# Nanobody design against a DUF4286 family protein

A phenylalanine stood out among the charged and polar side chains of the helical site on this target, a DUF4286 family protein from Flavobacteriaceae. All structures and binding effects described here were computed rather than measured, and may be mistaken.

Target sequence: MYIFNTTFNIELKLVDQCVKEIEFNLISDLLDTGLIEKAILTEVLSQDQSGKTFSLQLFYSTKAHLTQFQKFHNQTIEQWVRAYSGKVLFFQTPMRVIGEKA

Starting nanobody: QVKLQESGGGLVQPGESLTLSCAVSVRVVLLRGAGWYRQAPGKQREMVASIRKSGEIYYLDSVKGRFTVSRDNTKNTVKLQMNSLKPEDTAIYYCNARVKVKLRFYRYWGQGTQVTVSS

The two are predicted to dock like this:
Amino acid sequence: MYIFNTTFNIELKLVDQCVKEIEFNLISDLLDTGLIEKAILTEVLSQDQSGKTFSLQLFYSTKAHLTQFQKFHNQTIEQWVRAYSGKVLFFQTPMRVIGEKA
Amino acid sequence: QVKLQESGGGLVQPGESLTLSCAVSVRVVLLRGAGWYRQAPGKQREMVASIRKSGEIYYLDSVKGRFTVSRDNTKNTVKLQMNSLKPEDTAIYYCNARVKVKLRFYRYWGQGTQVTVSS
């Protein structure tokens, strides 16, 4: 199991709109690639007064699916961010699940 | 090239209705989602309504119960029925379409249509 995490920092005035757009439109488009097992959107609980931080974790069953997503589909996320003219900042971290317990 | 053409905007009185229409120049099978956004002067653009390929619909809280989005796949149109219009609904309304071609998503915007509700 692999994770591609996108961390978003969103200006306060745009938070409500961006979260709704991510949940209703962006995640739907990403899942439609067929490469992603699930998506989890979380708010990072932080002290930042100028914006809010969110984590979008995309789960992949294989490294090949993660690699294919990074190569051919990450532009969907990049294009979404560019629509906000610098008011949404982001960085991305590929990860491998090495333990899981319930 | 995908084209979106909005129509149906205008000047109305509070409590009146308008129907916005968006003609989409792409085959409906390629359409993964469509919706309406609005932008008032000095404000950020906001999503008013969106409809997924599945038929699931989002509405902005302030328009729920007053606005209805629909998609006519045989006519390649997306409509926004706007009832009980208020002065705060005054904005330029934009149609948006999300189109999947092979493995890539493309987002297209119309030119916008003005809706003005007199105060």
């Amino acid at each position: 199991m692999y994770i591609f995490n996108t961390t978003f920092n969103i200006e306060l005035k745009l938070v409500d709109q961006c979260v709704k757009e991510i949940e209703f439109n962006l995640i739907s488009d990403l899942l439609d690639t067929g490469l992603i097992e699930k998506a989890i959107l979380t708010e990072v609980l932080s002290q930042d007064q100028s914006g809010k931080t969110f984590s979008l974790q995309l789960f992949y069953s294989t490294k090949a699916h993660l690699t294919q997503f990074q190569k051919f589909h990450n532009q969907t996320i990049e294009q979404w961010v560019r629509a906000y003219s610098g008011k949404v900042l982001f960085f991305q971290t590929p990860m491998r699940v090495i333990g899981e317990k319930a | 090239q995908v084209k979106l053409q909005e129509s149906g905007g205008g000047l109305v009185q509070p409590g009146e209705s308008l129907t916005l229409s968006c003609a989409v120049s792409v085959r409906v099978v390629l359409l993964r989602g469509a919706g309406w956004y609005r932008q008032a002067p000095g404000k950020q653009r906001e999503m008013v309504a969106s409809i997924r390929k599945s038929g699931e619909i989002y509405y902005l809280d302030s328009v729920k119960g007053r606005f209805t989005v629909s998609r006519d796949n045989t006519k390649n149109t997306v409509k926004l029925q706007m009832n009980s219009l208020k002065p705060e609904d005054t904005a330029i309304y934009y149609c948006n379409a999300r189109v999947k071609v092979k493995l890539r998503f493309y987002r297209y915007w119309g030119q916008g249509t003005q809706v003005t509700v007199s105060s």

Numbering is sequential along each chain, not by an antibody scheme. The starting nanobody covered that phenylalanine, the target's Phe24, with CDR2 and met the target's Asp29 and Asp32 with arginines. Each variant was built on, and compared with, the best design so far, called the baseline.

## 1. Positions 103 and 104

Tyrosine in place of Leu103 and threonine in place of Arg104, both in the binder's CDR3, were predicted to be helpful. Leu103 had offered only a backbone hydrogen bond to the target's His73. Tyrosine kept it and laid its ring against Phe72 and His73, while threonine rested on the target's Gln75, which arginine had only grazed. The binder's Phe105 and Tyr106 gained contacts with Thr76 and Gln79, suggesting a better-seated loop. This became the baseline.

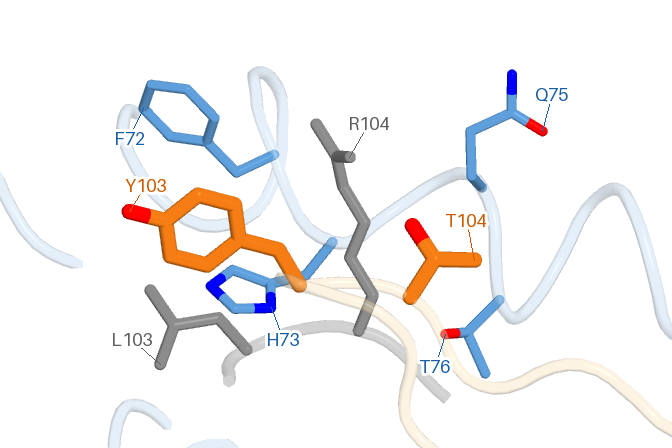
Tyr103 and Thr104 near the target's Phe72, His73, Gln75 and Thr76, with old side chains gray, new ones orange and target residues blue. In every panel, a dashed line is a polar contact in that particular model; a bond that most other predictions lack is treated as absent in the text.

## 2. Positions 53 and 103

With arginine in place of Lys53 in CDR2 and lysine in place of Tyr103, the variant was inferior by the score. Arg53 added a salt bridge to the target's Asp32, but Lys103 held only His73 and let go of Phe72. The binder's Arg45 also lost its backbone hydrogen bond to Gln17. An extra salt bridge did not guarantee a gain, and the baseline stayed.

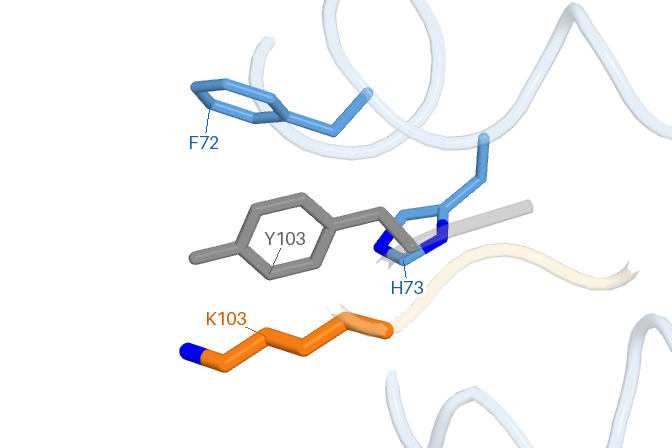
Lysine in place of Tyr103, beside the target's Phe72 and His73.

## 3. Positions 56 and 107

Asparagine in place of Glu56 in CDR2 and glutamine in place of Arg107 in CDR3 were expected to enhance affinity. Asn56 lay closer against the target's Phe24, while Gln107 gave up most of arginine's contact with Trp80. The binder's Arg52 exchanged hydrogen bonds to the target backbone for bonds to Asn25 and Asp29, and its Arg98 gained a salt bridge to Glu21. Removing a negative charge near this acidic helix may have helped. Both replacements were kept.

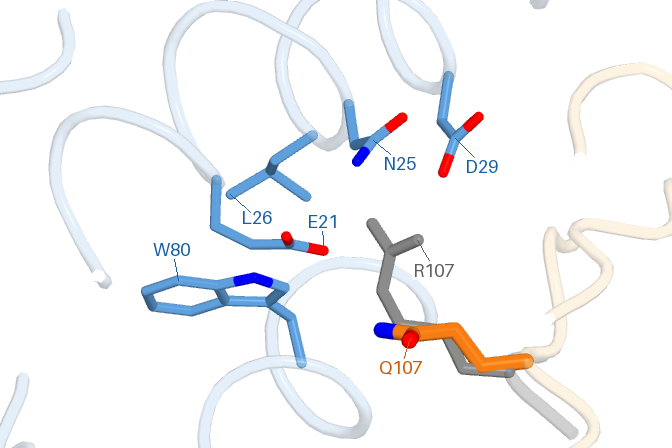
Glutamine in place of Arg107, with the target's Glu21, Asn25, Asp29 and Trp80.

## 4. Positions 54, 100 and 105

Aspartate in place of Ser54 in CDR2, with leucine in place of Lys100 and threonine in place of Phe105 in CDR3, was superior by the score. Neither Asp54 nor Leu100 touched the target steadily. The smaller Thr105 retained contact with the target's Asp29 and Thr76, including the backbone hydrogen bond to Thr76, but left Asp32. The binder's Arg32 lost its salt bridge while Met47 gained contact with Glu21. These mixed changes did not clearly explain the gain, but all three replacements carried forward.

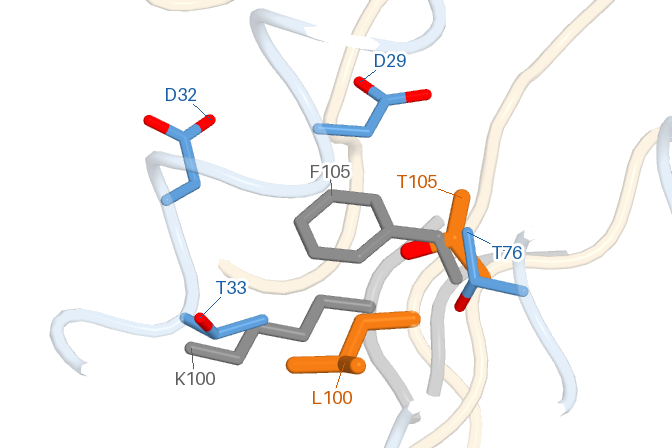
Thr105 and Leu100 in place of phenylalanine and lysine, near the target's Asp29, Asp32 and Thr76.

## 5. Positions 53, 98 and 103

Leucine in place of Lys53, with phenylalanine in place of both Arg98 and Tyr103 in CDR3, was predicted to be very harmful. Arg98 had hydrogen-bonded to the target's Asn25 and formed a salt bridge with Asp29. Phenylalanine could do neither and merely leaned on Asn25, the likeliest cause of the drop. Leu53 made no lasting contact, and Phe103 kept its packing but lost the backbone bond to His73. The baseline stood.

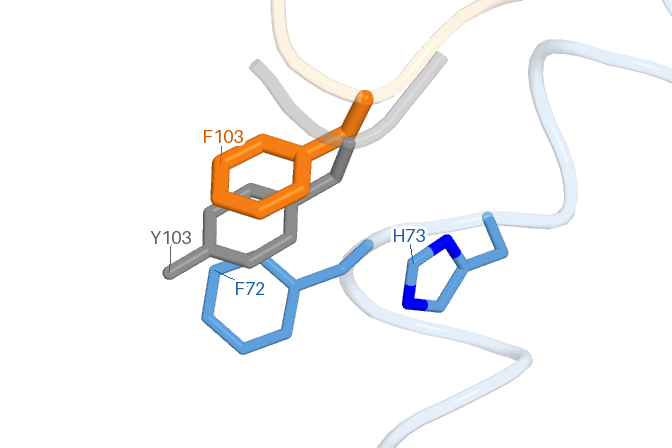
Phenylalanine in place of Tyr103, next to the target's Phe72 and His73.

## 6. Positions 32 and 52

The variant with lysine in place of Arg32 in CDR1 and alanine in place of Arg52 in CDR2 was superior by the score. Lys32 formed a salt bridge with the target's Asp32. Ala52 surrendered arginine's contacts with the target's Phe24 and only brushed Ser28, while the binder's Lys53 settled against Asp32. Removing a bulky arginine perhaps let both lysines reach that acid. This became the baseline.

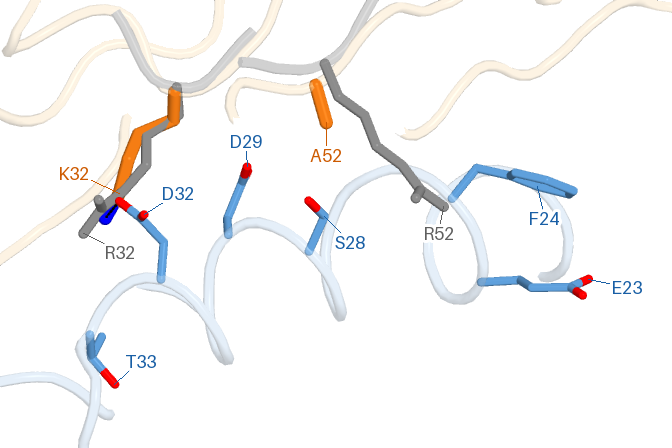
Lys32 and Ala52 in place of arginines, near the target's Phe24, Ser28, Asp29 and Asp32.

## 7. Positions 50 and 53

Aspartate in place of Ser50 and glutamine in place of Lys53, both in CDR2, were expected to reduce affinity sharply. The variant could not be placed reliably on the target. In the baseline, Ser50 had hydrogen-bonded to the target's Asn25 and Lys53 had paired with Asp32. Adding an acid and removing a base probably suited this acidic helix poorly, and neither was kept.

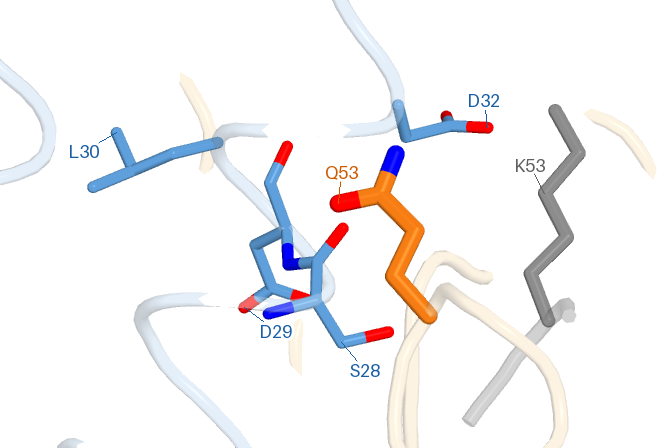
Glutamine in place of Lys53, overlaid on the baseline pose near the target's Ser28, Asp29 and Asp32.

## 8. Positions 58, 98 and 105

Phenylalanine in place of Tyr58 in CDR2, methionine in place of Arg98 and aspartate in place of Thr105 made a variant far inferior by the score. Its binding position was uncertain. Tyr58 had covered the target's Lys20 and Phe24, and Thr105 had held Thr76. Methionine could not reproduce Arg98's salt bridge, and Asp105 plausibly brought a repelling charge near the target's Asp29. The baseline remained.

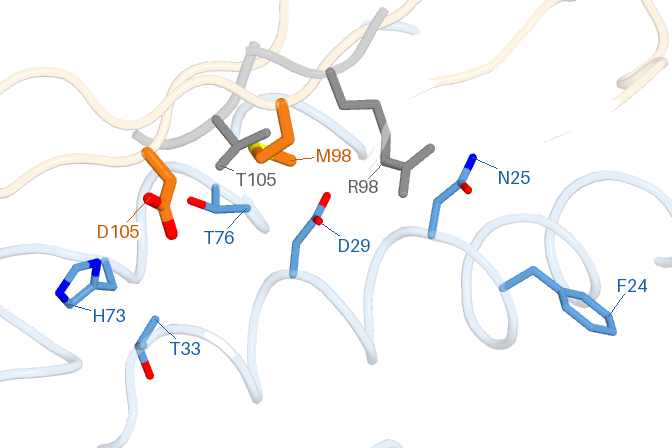
Asp105 and Met98 in place of threonine and arginine, with the target's Asn25, Asp29 and Thr76.

## 9. Positions 54, 98 and 103

A large loss of affinity was expected from asparagine in place of Asp54, histidine in place of Arg98 and leucine in place of Tyr103. Histidine, shorter and mostly uncharged, hydrogen-bonded to the target's Asp29 but lost the salt bridge and the bond to Asn25. Asn54 dropped a hydrogen bond that Asp54 had by then formed with the target's Ser28, and Leu103 kept its packing without the backbone bond to His73. Polarity alone seemed insufficient at position 98. None was retained.

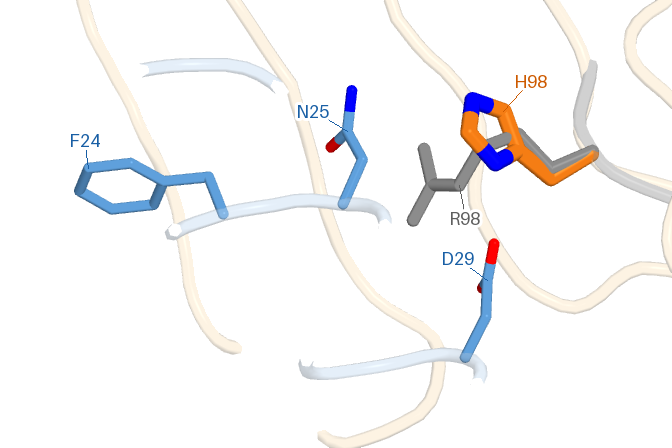
Histidine in place of Arg98, facing the target's Phe24, Asn25 and Asp29.

## 10. Positions 52, 56 and 104

Arginine in place of Ala52, serine in place of Asn56 and proline in place of Thr104 were predicted to be harmful. Arg52 regained the target's Phe24, which Ser56 also touched, but the binder's Lys53 lost Asp32, consistent with crowding by the arginine. Proline, which has no hydrogen bond donor, lost threonine's bond to the target's Gln75 and its contact with Gln79. Neighboring Tyr103 lost its backbone bond too. The baseline was unchanged.

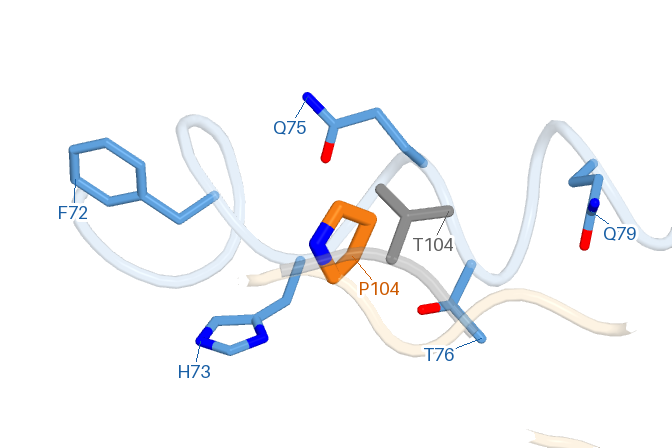
Proline in place of Thr104, near the target's His73, Gln75 and Gln79.

## 11. Positions 58 and 106

The variant carrying methionine in place of Tyr58 and glutamine in place of Tyr106 in CDR3 was far inferior by the score. Met58 reached the target's Phe24 but not Lys20, and Gln106 no longer rested on Gln79. Flat rings probably covered these long target side chains better than flexible substitutes did. Both tyrosines stayed.

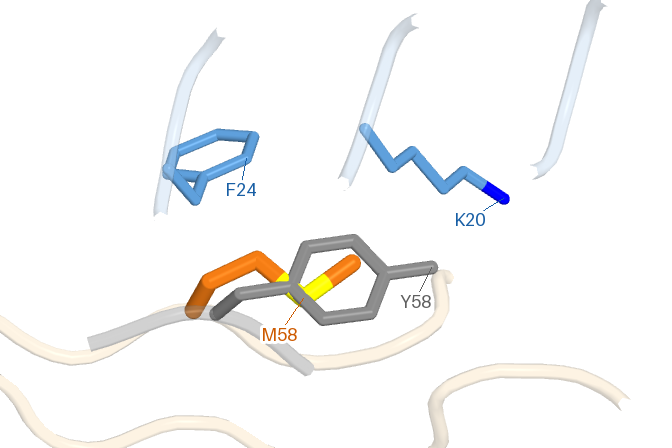
Methionine in place of Tyr58, beside the target's Lys20 and Phe24.

## 12. Positions 56, 103 and 106

Serine in place of Asn56, aspartate in place of Tyr103 and glycine in place of Tyr106 were expected to reduce affinity. Asp103 preserved the contacts with the target's Phe72 and His73. Ser56 lost a faint contact, and Gly106 scarcely reached the target's Gln79. The missing ring at 106 or the added negative charge could have been responsible, and the variant was set aside.

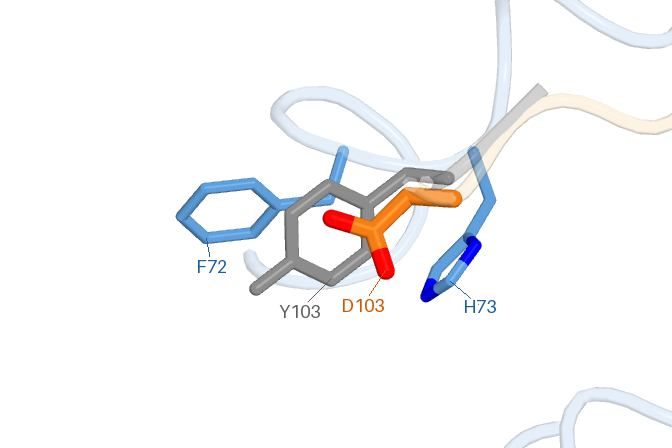
Aspartate in place of Tyr103, with the target's Phe72 and His73.

## 13. Positions 56 and 103

Valine in place of Asn56 and glutamine in place of Tyr103 were predicted to be harmless. Val56, like asparagine, only skimmed the target around Phe24. Gln103 still lay against the target's Phe72 and His73, though without the backbone bond, so neither that bond nor the ring appeared essential. With no gain, the baseline stayed.

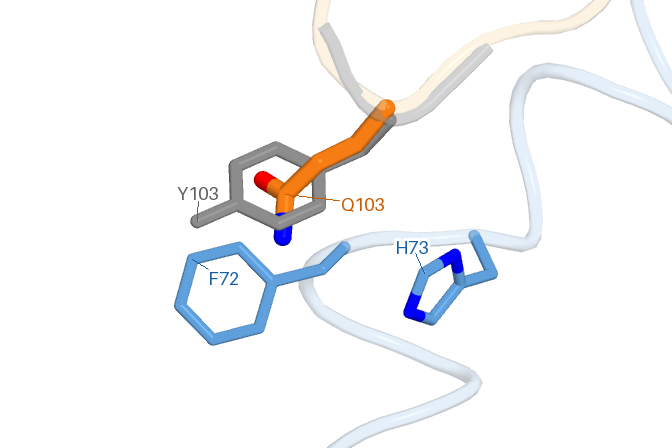
Glutamine in place of Tyr103, near the target's Phe72 and His73.

## 14. Positions 58, 98 and 103

Lysine in place of Tyr58, phenylalanine in place of Arg98 and alanine in place of Tyr103 were predicted to be very harmful. No dependable binding arrangement emerged. Arg98's bonds to the target's Asn25 and Asp29 were no longer possible, and Lys58 may have repelled the target's Lys20, where a ring had rested. The baseline was kept.

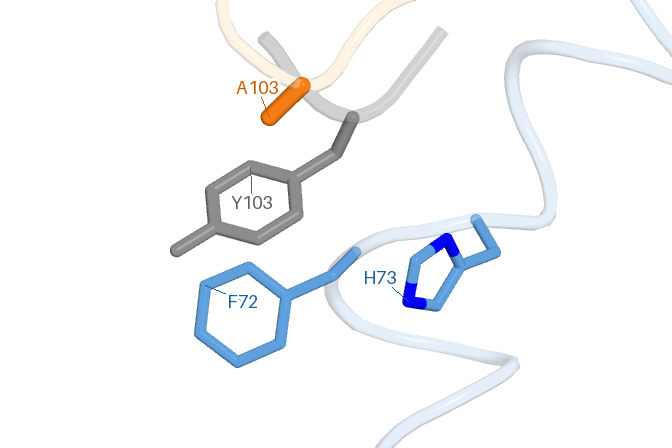
Alanine in place of Tyr103, overlaid on the baseline pose beside the target's Phe72 and His73.

## 15. Positions 103 and 105

Glycine in place of Tyr103 and valine in place of Thr105 left the score about level. Gly103 lost all packing but kept the backbone bond to the target's His73. Valine, shaped much like threonine, preserved the hold on the target's Thr76 and also touched Asp29. Main-chain hydrogen bonds, which need no particular side chain, may explain this tolerance. The baseline was not replaced.

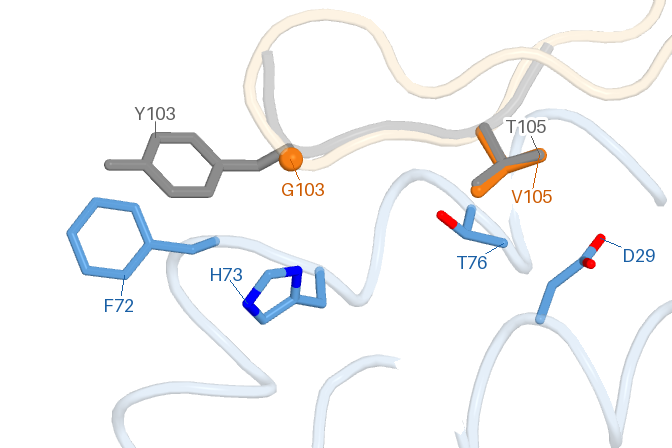
Val105 and Gly103 in place of threonine and tyrosine, with the target's Asp29, Phe72, His73 and Thr76.

## 16. Positions 32, 103 and 106

Tyrosine in place of Lys32, asparagine in place of Tyr103 and phenylalanine in place of Tyr106 were expected to reduce affinity greatly. Asn103 and Phe106 maintained the earlier contacts. The binder's Tyr32 lay against the target's Asp29 and Asp32 but could form no salt bridge. A bulky neutral ring in this acidic patch was the most plausible cause, and the variant was discarded.

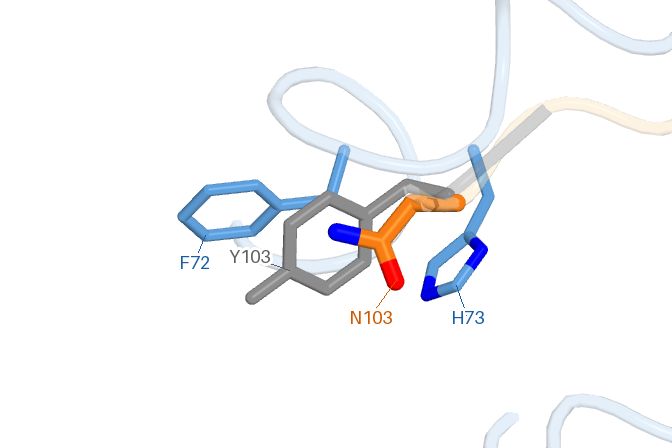
Asparagine in place of Tyr103, beside the target's Phe72 and His73.

## The best design and what the predictions favored

Variant 6 was the best design, far superior to the start by the score and with a confidently modelled interface.

Final nanobody: QVKLQESGGGLVQPGESLTLSCAVSVRVVLLKGAGWYRQAPGKQREMVASIAKDGNIYYLDSVKGRFTVSRDNTKNTVKLQMNSLKPEDTAIYYCNARVLVKYTTYQYWGQGTQVTVSS

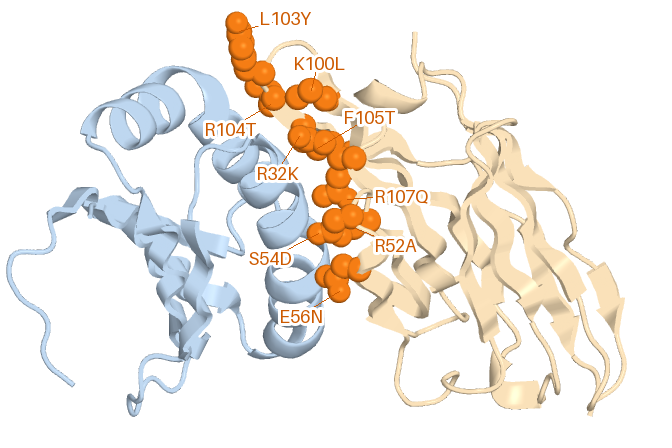
The final complex, with the target pale blue, the binder pale orange and side chains that differ from the start as orange spheres.

Because replacements always came in groups, preferences at single positions remained inferences. The predictions favored positive side chains facing the target's aspartates: Arg98 for Asp29 and nearby Asn25, and Lys32 and Lys53 for Asp32. Every variant lacking Arg98 was predicted to be far worse. Small residues suited the nearby CDR2 positions, with Ser50 bonding to the target's Asn25 and Ala52 apparently leaving room for Lys53.

Farther out, the predictions favored the binder's Tyr58 over the target's Lys20 and Phe24, and its Tyr106 on Gln79. Threonine at 104 supplied a hydrogen bond to the target's Gln75, and threonine or valine at 105 suited Thr76. Binder positions 56 and 103 tolerated some very different neutral residues. The changes to avoid were removing positive charge at 32, 53 or 98, losing the rings at 58 and 106, and introducing acids at 50 or 105, a charge at 103 or proline at 104.